Client: My target is a DUF4365 domain-containing protein from Arthrobacter: MEMTVTVASRGPARLPQTARQERYGLAYLSDVCADAGVGVVETRPGEDHYAIDAYVVLPIGLVPVQVKCTTKKFTVRDPKHINWPIEKPWWDKWCENTAPVFILLVHVPEDETTWIDFGSDDLTTHHTAAYWVEVDKTSDSVPTSIDLARSQRFTKDTIQEWQVIYERGIGRP

The site is mostly loops, with a few strand residues. My starting binder is a nanobody, numbered sequentially along its chain: QVQLVESGGGLVQAGGSLRLSCAASGFTVSTVNNYWYRQAPGKEREWVAAIELVNDDTEYADSVKGRFTISRDNAKNTVYLQMNSLKPEDTAVYYCYVLLTEEYWGQGTQVTVSA

Here is the predicted structure of the unmutated complex.
Amino acid sequence: MEMTVTVASRGPARLPQTARQERYGLAYLSDVCADAGVGVVETRPGEDHYAIDAYVVLPIGLVPVQVKCTTKKFTVRDPKHINWPIEKPWWDKWCENTAPVFILLVHVPEDETTWIDFGSDDLTTHHTAAYWVEVDKTSDSVPTSIDLARSQRFTKDTIQEWQVIYERGIGRP
Amino acid sequence: QVQLVESGGGLVQAGGSLRLSCAASGFTVSTVNNYWYRQAPGKEREWVAAIELVNDDTEYADSVKGRFTISRDNAKNTVYLQMNSLKPEDTAVYYCYVLLTEEYWGQGTQVTVSA
Repeated sequence: MEMTVTVASRGPARLPQTARQERYGLAYLSDVCADAGVGVVETRPGEDHYAIDAYVVLPIGLVPVQVKCTTKKFTVRDPKHINWPIEKPWWDKWCENTAPVFILLVHVPEDETTWIDFGSDDLTTHHTAAYWVEVDKTSDSVPTSIDLARSQRFTKDTIQEWQVIYERGIGRP
Repeated sequence: QVQLVESGGGLVQAGGSLRLSCAASGFTVSTVNNYWYRQAPGKEREWVAAIELVNDDTEYADSVKGRFTISRDNAKNTVYLQMNSLKPEDTAVYYCYVLLTEEYWGQGTQVTVSA
């Protein structure tokens, strides 16, 4: 008697790549905030009509952040900036916010299997570079794109800088 | 302290090849974009090649595309420029460059391509 029992070899259900990018971008924000010792509150799906994905929780208030996670290739020829296209409806909503608004661009490789390297040396590496910019509400016109300074990396030290900008923007002396 | 030290320059006949090295210290080359620039006598410094930190995408100036290859060895913390099919027009001092919180340049290495 020969009975071959074949267990169906199926991987777990997988989110589409765009959903994986969105989740990863928010998770990366949360990881950096955890390293900085601050909390994050995410906007529920369908409740983002102000174009804000998350709020960093500080004693002075909730700092609004729009998070974009992308695998898009950027020209690297400009050593100082990444140019990112802007959607007018989102820009308009950011400018309506009376508090300072931050854009966080989280850049990851095209191959999602390489986003996190679990390594053989008991270390984990995120193949991620994140950059930020404050929305410039003083512009006379809606830009078609913005520049993010490549030197303006998002790190745990960024949170203190955002707090200073936020306090100034809400009129604290 | 951040340092960039270029090496591998020299005199080569047209059609020849050279490999430039940029040894980095004070930071890890895989955490930033890495660049090669060059400056010919009497000319402004011009961009030659770049390699991106996230996915190792490369870009090249039109004048060197297809002949030059930028790469890096993370274990040696070193960036390379492989230069093939060299022309007299490639004669220049070659610099490696990175941007951290501020700009950092190497001291440069001379490449001379004889006709």

Consultant: The structures and binding outcomes here are all computed, reflecting how a prediction rates the interface rather than any measurement.

Client: In T31N+L100T, CDR1's Thr31 makes a backbone hydrogen bond to target Arg153, and CDR3's Leu100 grazes target Ser151. Is this mutant at least as good as the start?

Consultant: Yes, it is predicted to surpass it and becomes the baseline. Asn31 keeps the backbone bond and Thr100 the light touch, so the contacts don't explain the gain, and neither change can be credited alone.

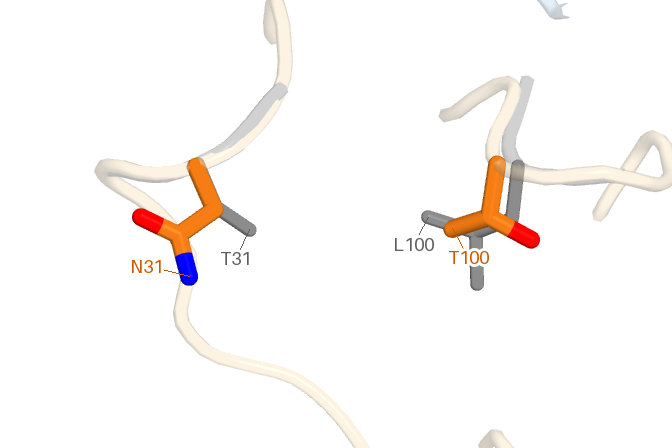
T31N+L100T, with old side chains gray and new ones orange; target residues, blue elsewhere, are too distant to draw. These views use one predicted model apiece and draw its polar contacts as dashes; only those that persist from model to model count as bonds in the text.

Client: What is the impact of N33P+N55D? Asn33 in CDR1 brushes target Val76 and Arg150, while Asn55 in CDR2 rests on target Pro109.

Consultant: Predicted binding strength drops sharply, and no reliable pose emerges. Proline may distort CDR1, or aspartate may be repelled by target Glu110.

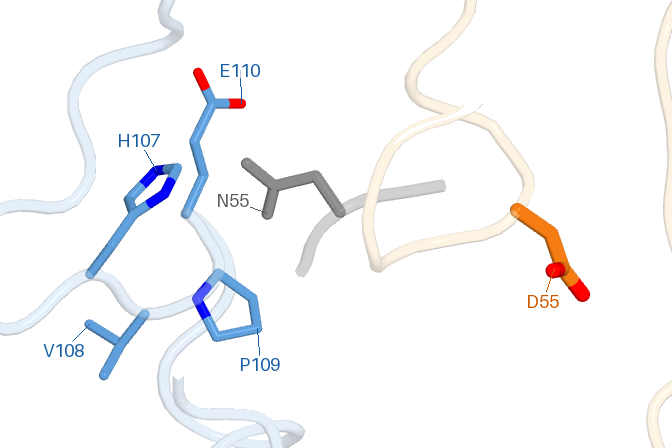
N55D laid onto the earlier pose, beside target His107, Val108, Pro109 and Glu110.

Client: How does D56G look? Asp56 in CDR2 has no consistent target contact.

Consultant: Promising: modelled binding improves, and Gly56 joins the baseline. It has no steady contact either. Binder Glu52 and Glu59 lose hydrogen bonds to target His107 and the Arg77 backbone, respectively, and binder Asn55 trades target Pro109 for a bond to the Glu110 backbone. Glycine may let the loop turn more comfortably.

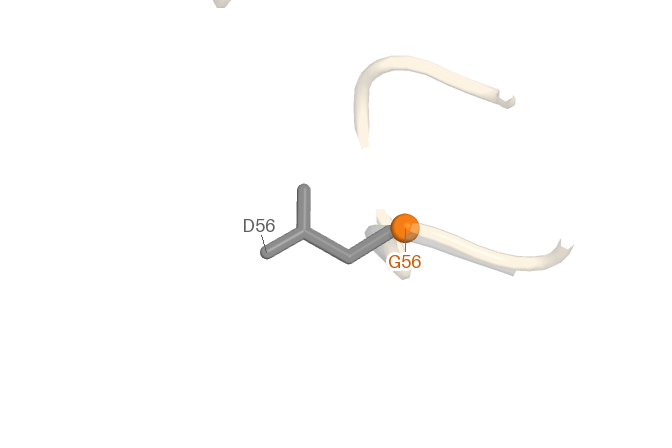
D56G, with no target residue near enough to draw.

Client: What is the expected outcome of N55Q+T101D? Our Asn55 has that Glu110 bond, and Thr101 in CDR3 skims target Ser151.

Consultant: Probably unchanged binding, so the baseline stays. Gln55 hydrogen-bonds to target His107 and the Thr71 backbone and lies against Pro109, while our Asp101 still skims Ser151. Extra contacts need not bring a net gain.

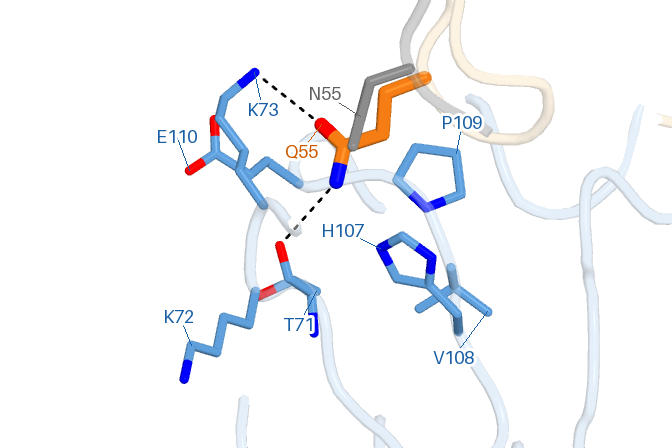
N55Q among target Thr71, His107, Pro109 and Glu110.

Client: Which way, if any, would Y35R+E103L move binding? Tyr35 in CDR1 covers target Val76 and Pro79 and hydrogen-bonds to the Val76 backbone. Glu103 in CDR3 forms a salt bridge with target Lys80.

Consultant: Steeply downward in the prediction, with no dependable pose. Arginine probably fits that nonpolar patch worse than a ring does, and leucine cannot form the bridge. Either could be responsible.

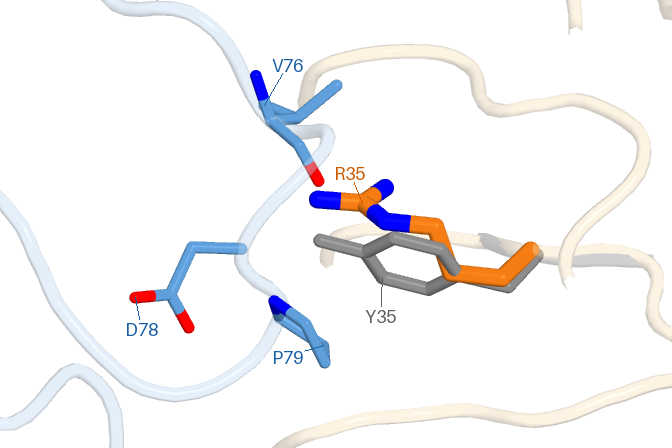
Y35R laid onto the earlier pose, near target Val76, Asp78 and Pro79.

Client: N55Y replaces our asparagine bonded to the target's Glu110 backbone. I need at least baseline binding; does it clear that bar?

Consultant: No, it is predicted to fall far short. Tyr55 leans on target Lys73. Despite small contact gains elsewhere, binder Asn31, Ala50 and Leu53 lose target Arg153, Val76 and Ala129, respectively. The bulky ring probably shifts the whole binder.

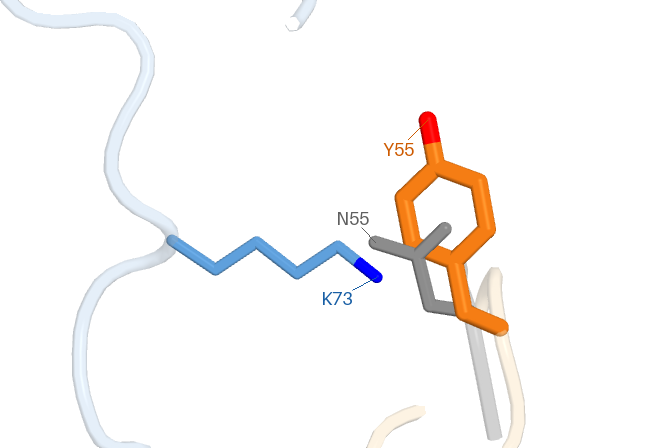
N55Y beside target Lys73, with the old binder laid onto the new pose.

Client: What does D57V do to binding strength? Asp57 in CDR2 lies against target Lys73 and forms a salt bridge with it.

Consultant: Computed strength is essentially unaffected, and the baseline stands. Val57 still touches Lys73, and binder Glu59 regains its bond to the target's Arg77 backbone. Contact with lysine's hydrocarbon stem may serve as well as pairing with its charge.

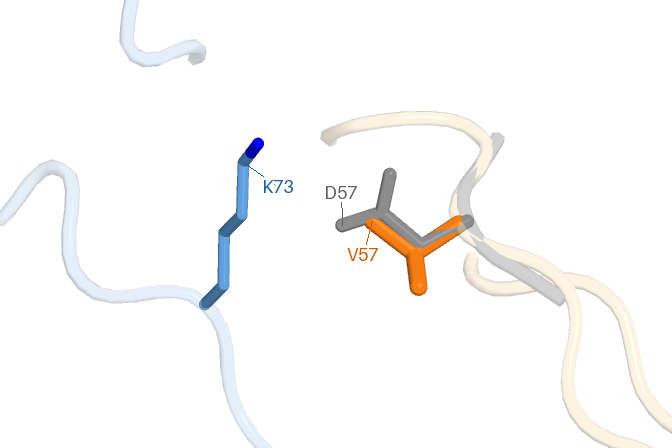
D57V next to target Lys73.

Client: How does L53E+E103P look? Leu53 in CDR2 sits on target Ala129, and our Glu103 pairs with target Lys80.

Consultant: Very poor: predicted binding deteriorates greatly, leaving no trustworthy pose. Glutamate may be costly to bury against alanine, while proline removes the salt bridge and may bend CDR3.

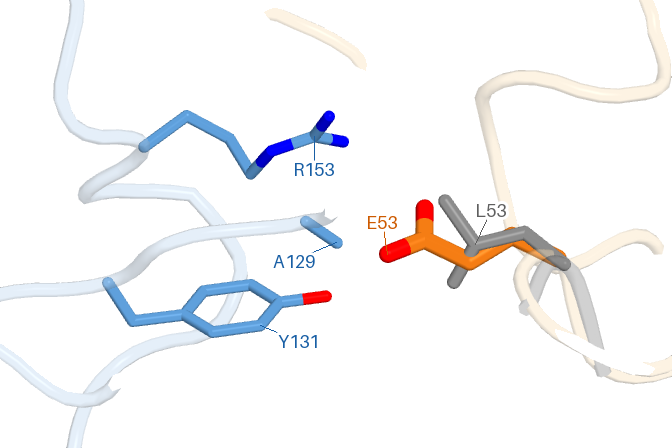
L53E laid onto the earlier pose, near target Ala129, Tyr131 and Arg153.

Client: What should I expect from E52D+L99V? Glu52 in CDR2 touches target Val76, and Leu99 in CDR3 spans target Lys80, Arg150 and Ser151.

Consultant: Diminished binding is the prediction. Asp52 keeps Val76, but Val99 meets target Pro79 instead of leucine's partners, and our Asn55 slips from target Glu110 to Pro109. Both changes shorten a side chain, so lost reach is a plausible cause.

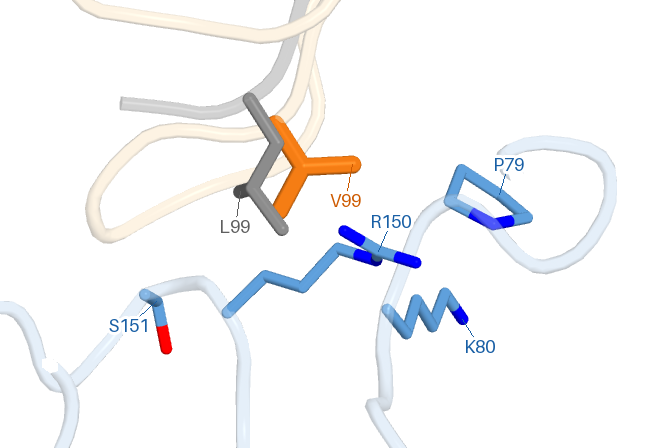
L99V with target Pro79, Lys80, Arg150 and Ser151.

Client: In what direction would Y35D+Y97E take binding? Our Tyr35 holds target Val76 and Pro79, and Tyr97 in CDR3 shares that proline.

Consultant: Far downward, as modelled, and the binder finds no convincing placement. Aromatic rings suit proline's nonpolar face, whereas acids probably cover it poorly and may be repelled by target Asp78.

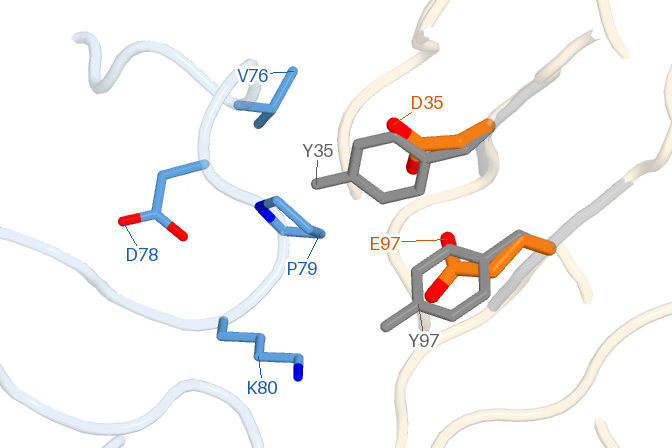
Y35D+Y97E laid onto the earlier pose, by target Val76, Asp78, Pro79 and Lys80.

Client: Does Y35K+D57G at least match the baseline? It replaces our ring on target Val76 and Pro79 and our acid paired with target Lys73.

Consultant: No, predicted binding is far weaker, with no reliable pose. Since D57V suggests the salt bridge is dispensable, losing Tyr35 is the likelier cause, though glycine also gives up side-chain packing.

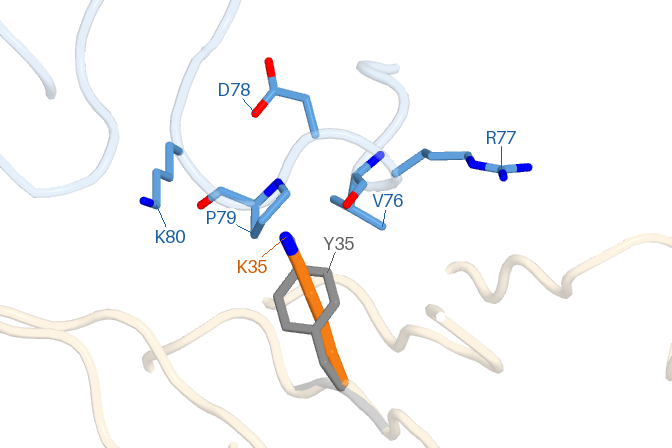
Y35K laid onto the earlier pose, along target Val76 through Lys80.

Client: What is the impact of N33G+E103T? Our Asn33 lightly touches target Val76 and Arg150, and our Glu103 bridges to target Lys80.

Consultant: Computed binding strength decreases greatly, and the pose becomes uncertain. Threonine lacks the charge to pair with lysine, and glycine may loosen CDR1; this mutant cannot separate the two.

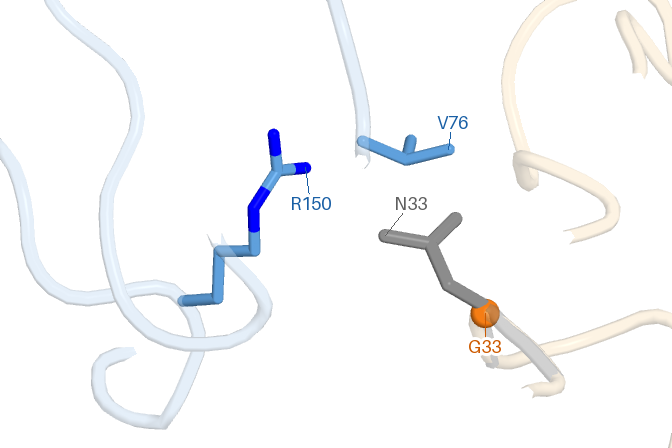
N33G laid onto the earlier pose, near target Val76 and Arg150.

Client: How does V54L+T100L look? Val54 in CDR2 nestles against target His107, Val108 and Pro109, and our Thr100 grazes target Ser151.

Consultant: Unremarkable, with predicted binding about the same, so neither change is kept. Leu54 retains His107 and Val108 and reaches target His127, Thr128 and Ala129, while our Leu100 still grazes Ser151. Binder Ala50 and Leu53 lose their packing, perhaps cancelling any gain.

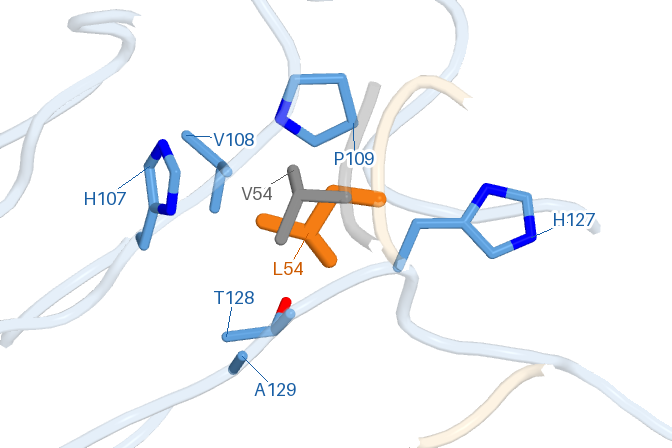
V54L among target His107 to Pro109 and His127 to Ala129.

Client: What is expected of L53D+L99F? Our Leu53 rests on target Ala129, and our Leu99 on target Lys80, Arg150 and Ser151.

Consultant: Greatly diminished binding is expected. Asp53 has no stable contact, and Phe99 keeps only Lys80. Binder Asn31, Ala50 and Val54 also lose contacts. As with L53E, an acid may be unwelcome on this nonpolar spot, but neither acid appears alone.

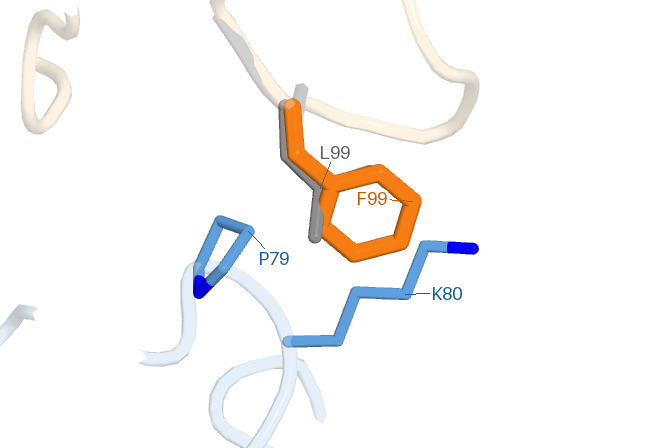
L99F by target Pro79 and Lys80, with the old binder laid onto the new pose.

Client: Would E103D move binding either way? It shortens our acid that pairs with target Lys80.

Consultant: Predicted binding stays put, as does the baseline. Asp103 preserves the salt bridge, suggesting that charge matters more than length here.

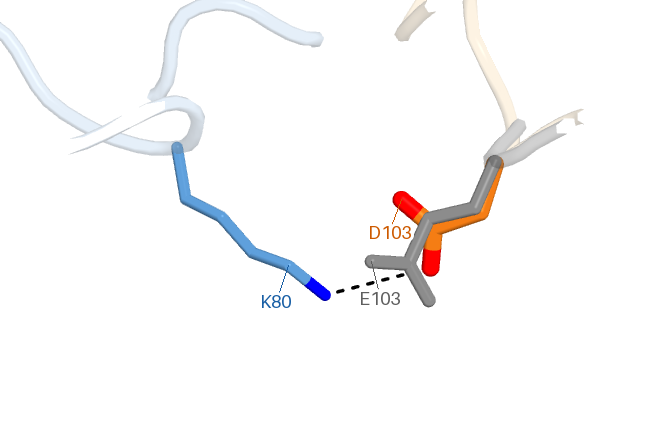
E103D beside target Lys80.

Client: In N55Q+D57V, our Asn55 starts out bonded to the target's Glu110 backbone, and our Asp57 paired with target Lys73. Does this mutant clear the bar?

Consultant: Yes, it is predicted to surpass the baseline and replaces it. Gln55 hydrogen-bonds to the backbones of target Thr71 and Val108 and rests on Pro109, while our Val57 lies against Lys73. D57V alone and N55Q alongside T101D look neutral, so the changes may cooperate, or T101D may mask a benefit of glutamine.

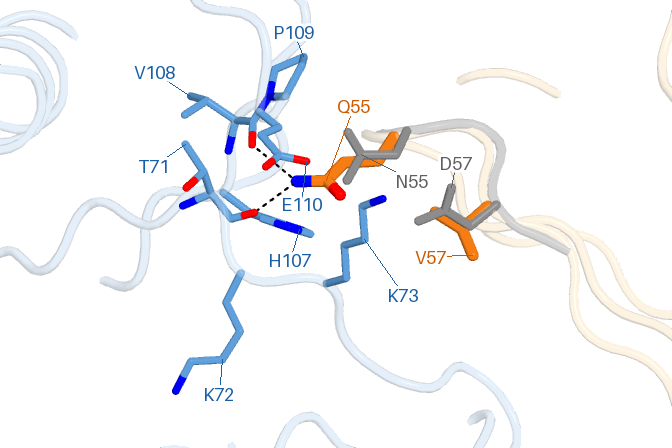
N55Q+D57V with target Thr71, Lys73, Val108 and Pro109.

Client: Which design is best overall?

Consultant: The one carrying T31N+N55Q+D56G+D57V+L100T. It is predicted to bind far better than the start, with moderate confidence in its interface: QVQLVESGGGLVQAGGSLRLSCAASGFTVSNVNNYWYRQAPGKEREWVAAIELVQGVTEYADSVKGRFTISRDNAKNTVYLQMNSLKPEDTAVYYCYVLTTEEYWGQGTQVTVSA

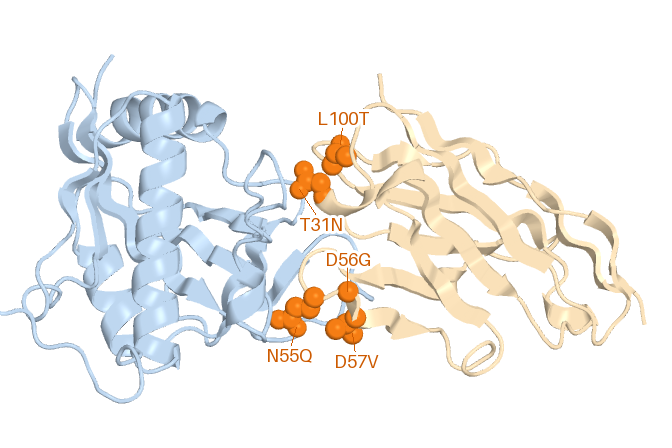
The final complex, target pale blue and binder pale orange, with changed side chains as orange spheres.

Client: So what does this target want from a binder?

Consultant: The predictions favor aromatic Tyr35 and Tyr97 over the target's Val76 and Pro79 patch, with binder Glu59 hydrogen-bonding to that loop and Trp47 against target Arg77. They favor an acid at binder position 103 for target Lys80, with our Leu99 alongside.

In CDR2, they favor nonpolar side chains at 53 and 54 against target Ala129 and His107 to Pro109, glycine at 56, and glutamine at 55 together with valine at 57.

They disfavor tyrosine at binder position 55. Charges at 35, acids at 53 or 97, proline or glycine at 33, and an uncharged 103 also look risky, though that evidence comes entirely from paired changes.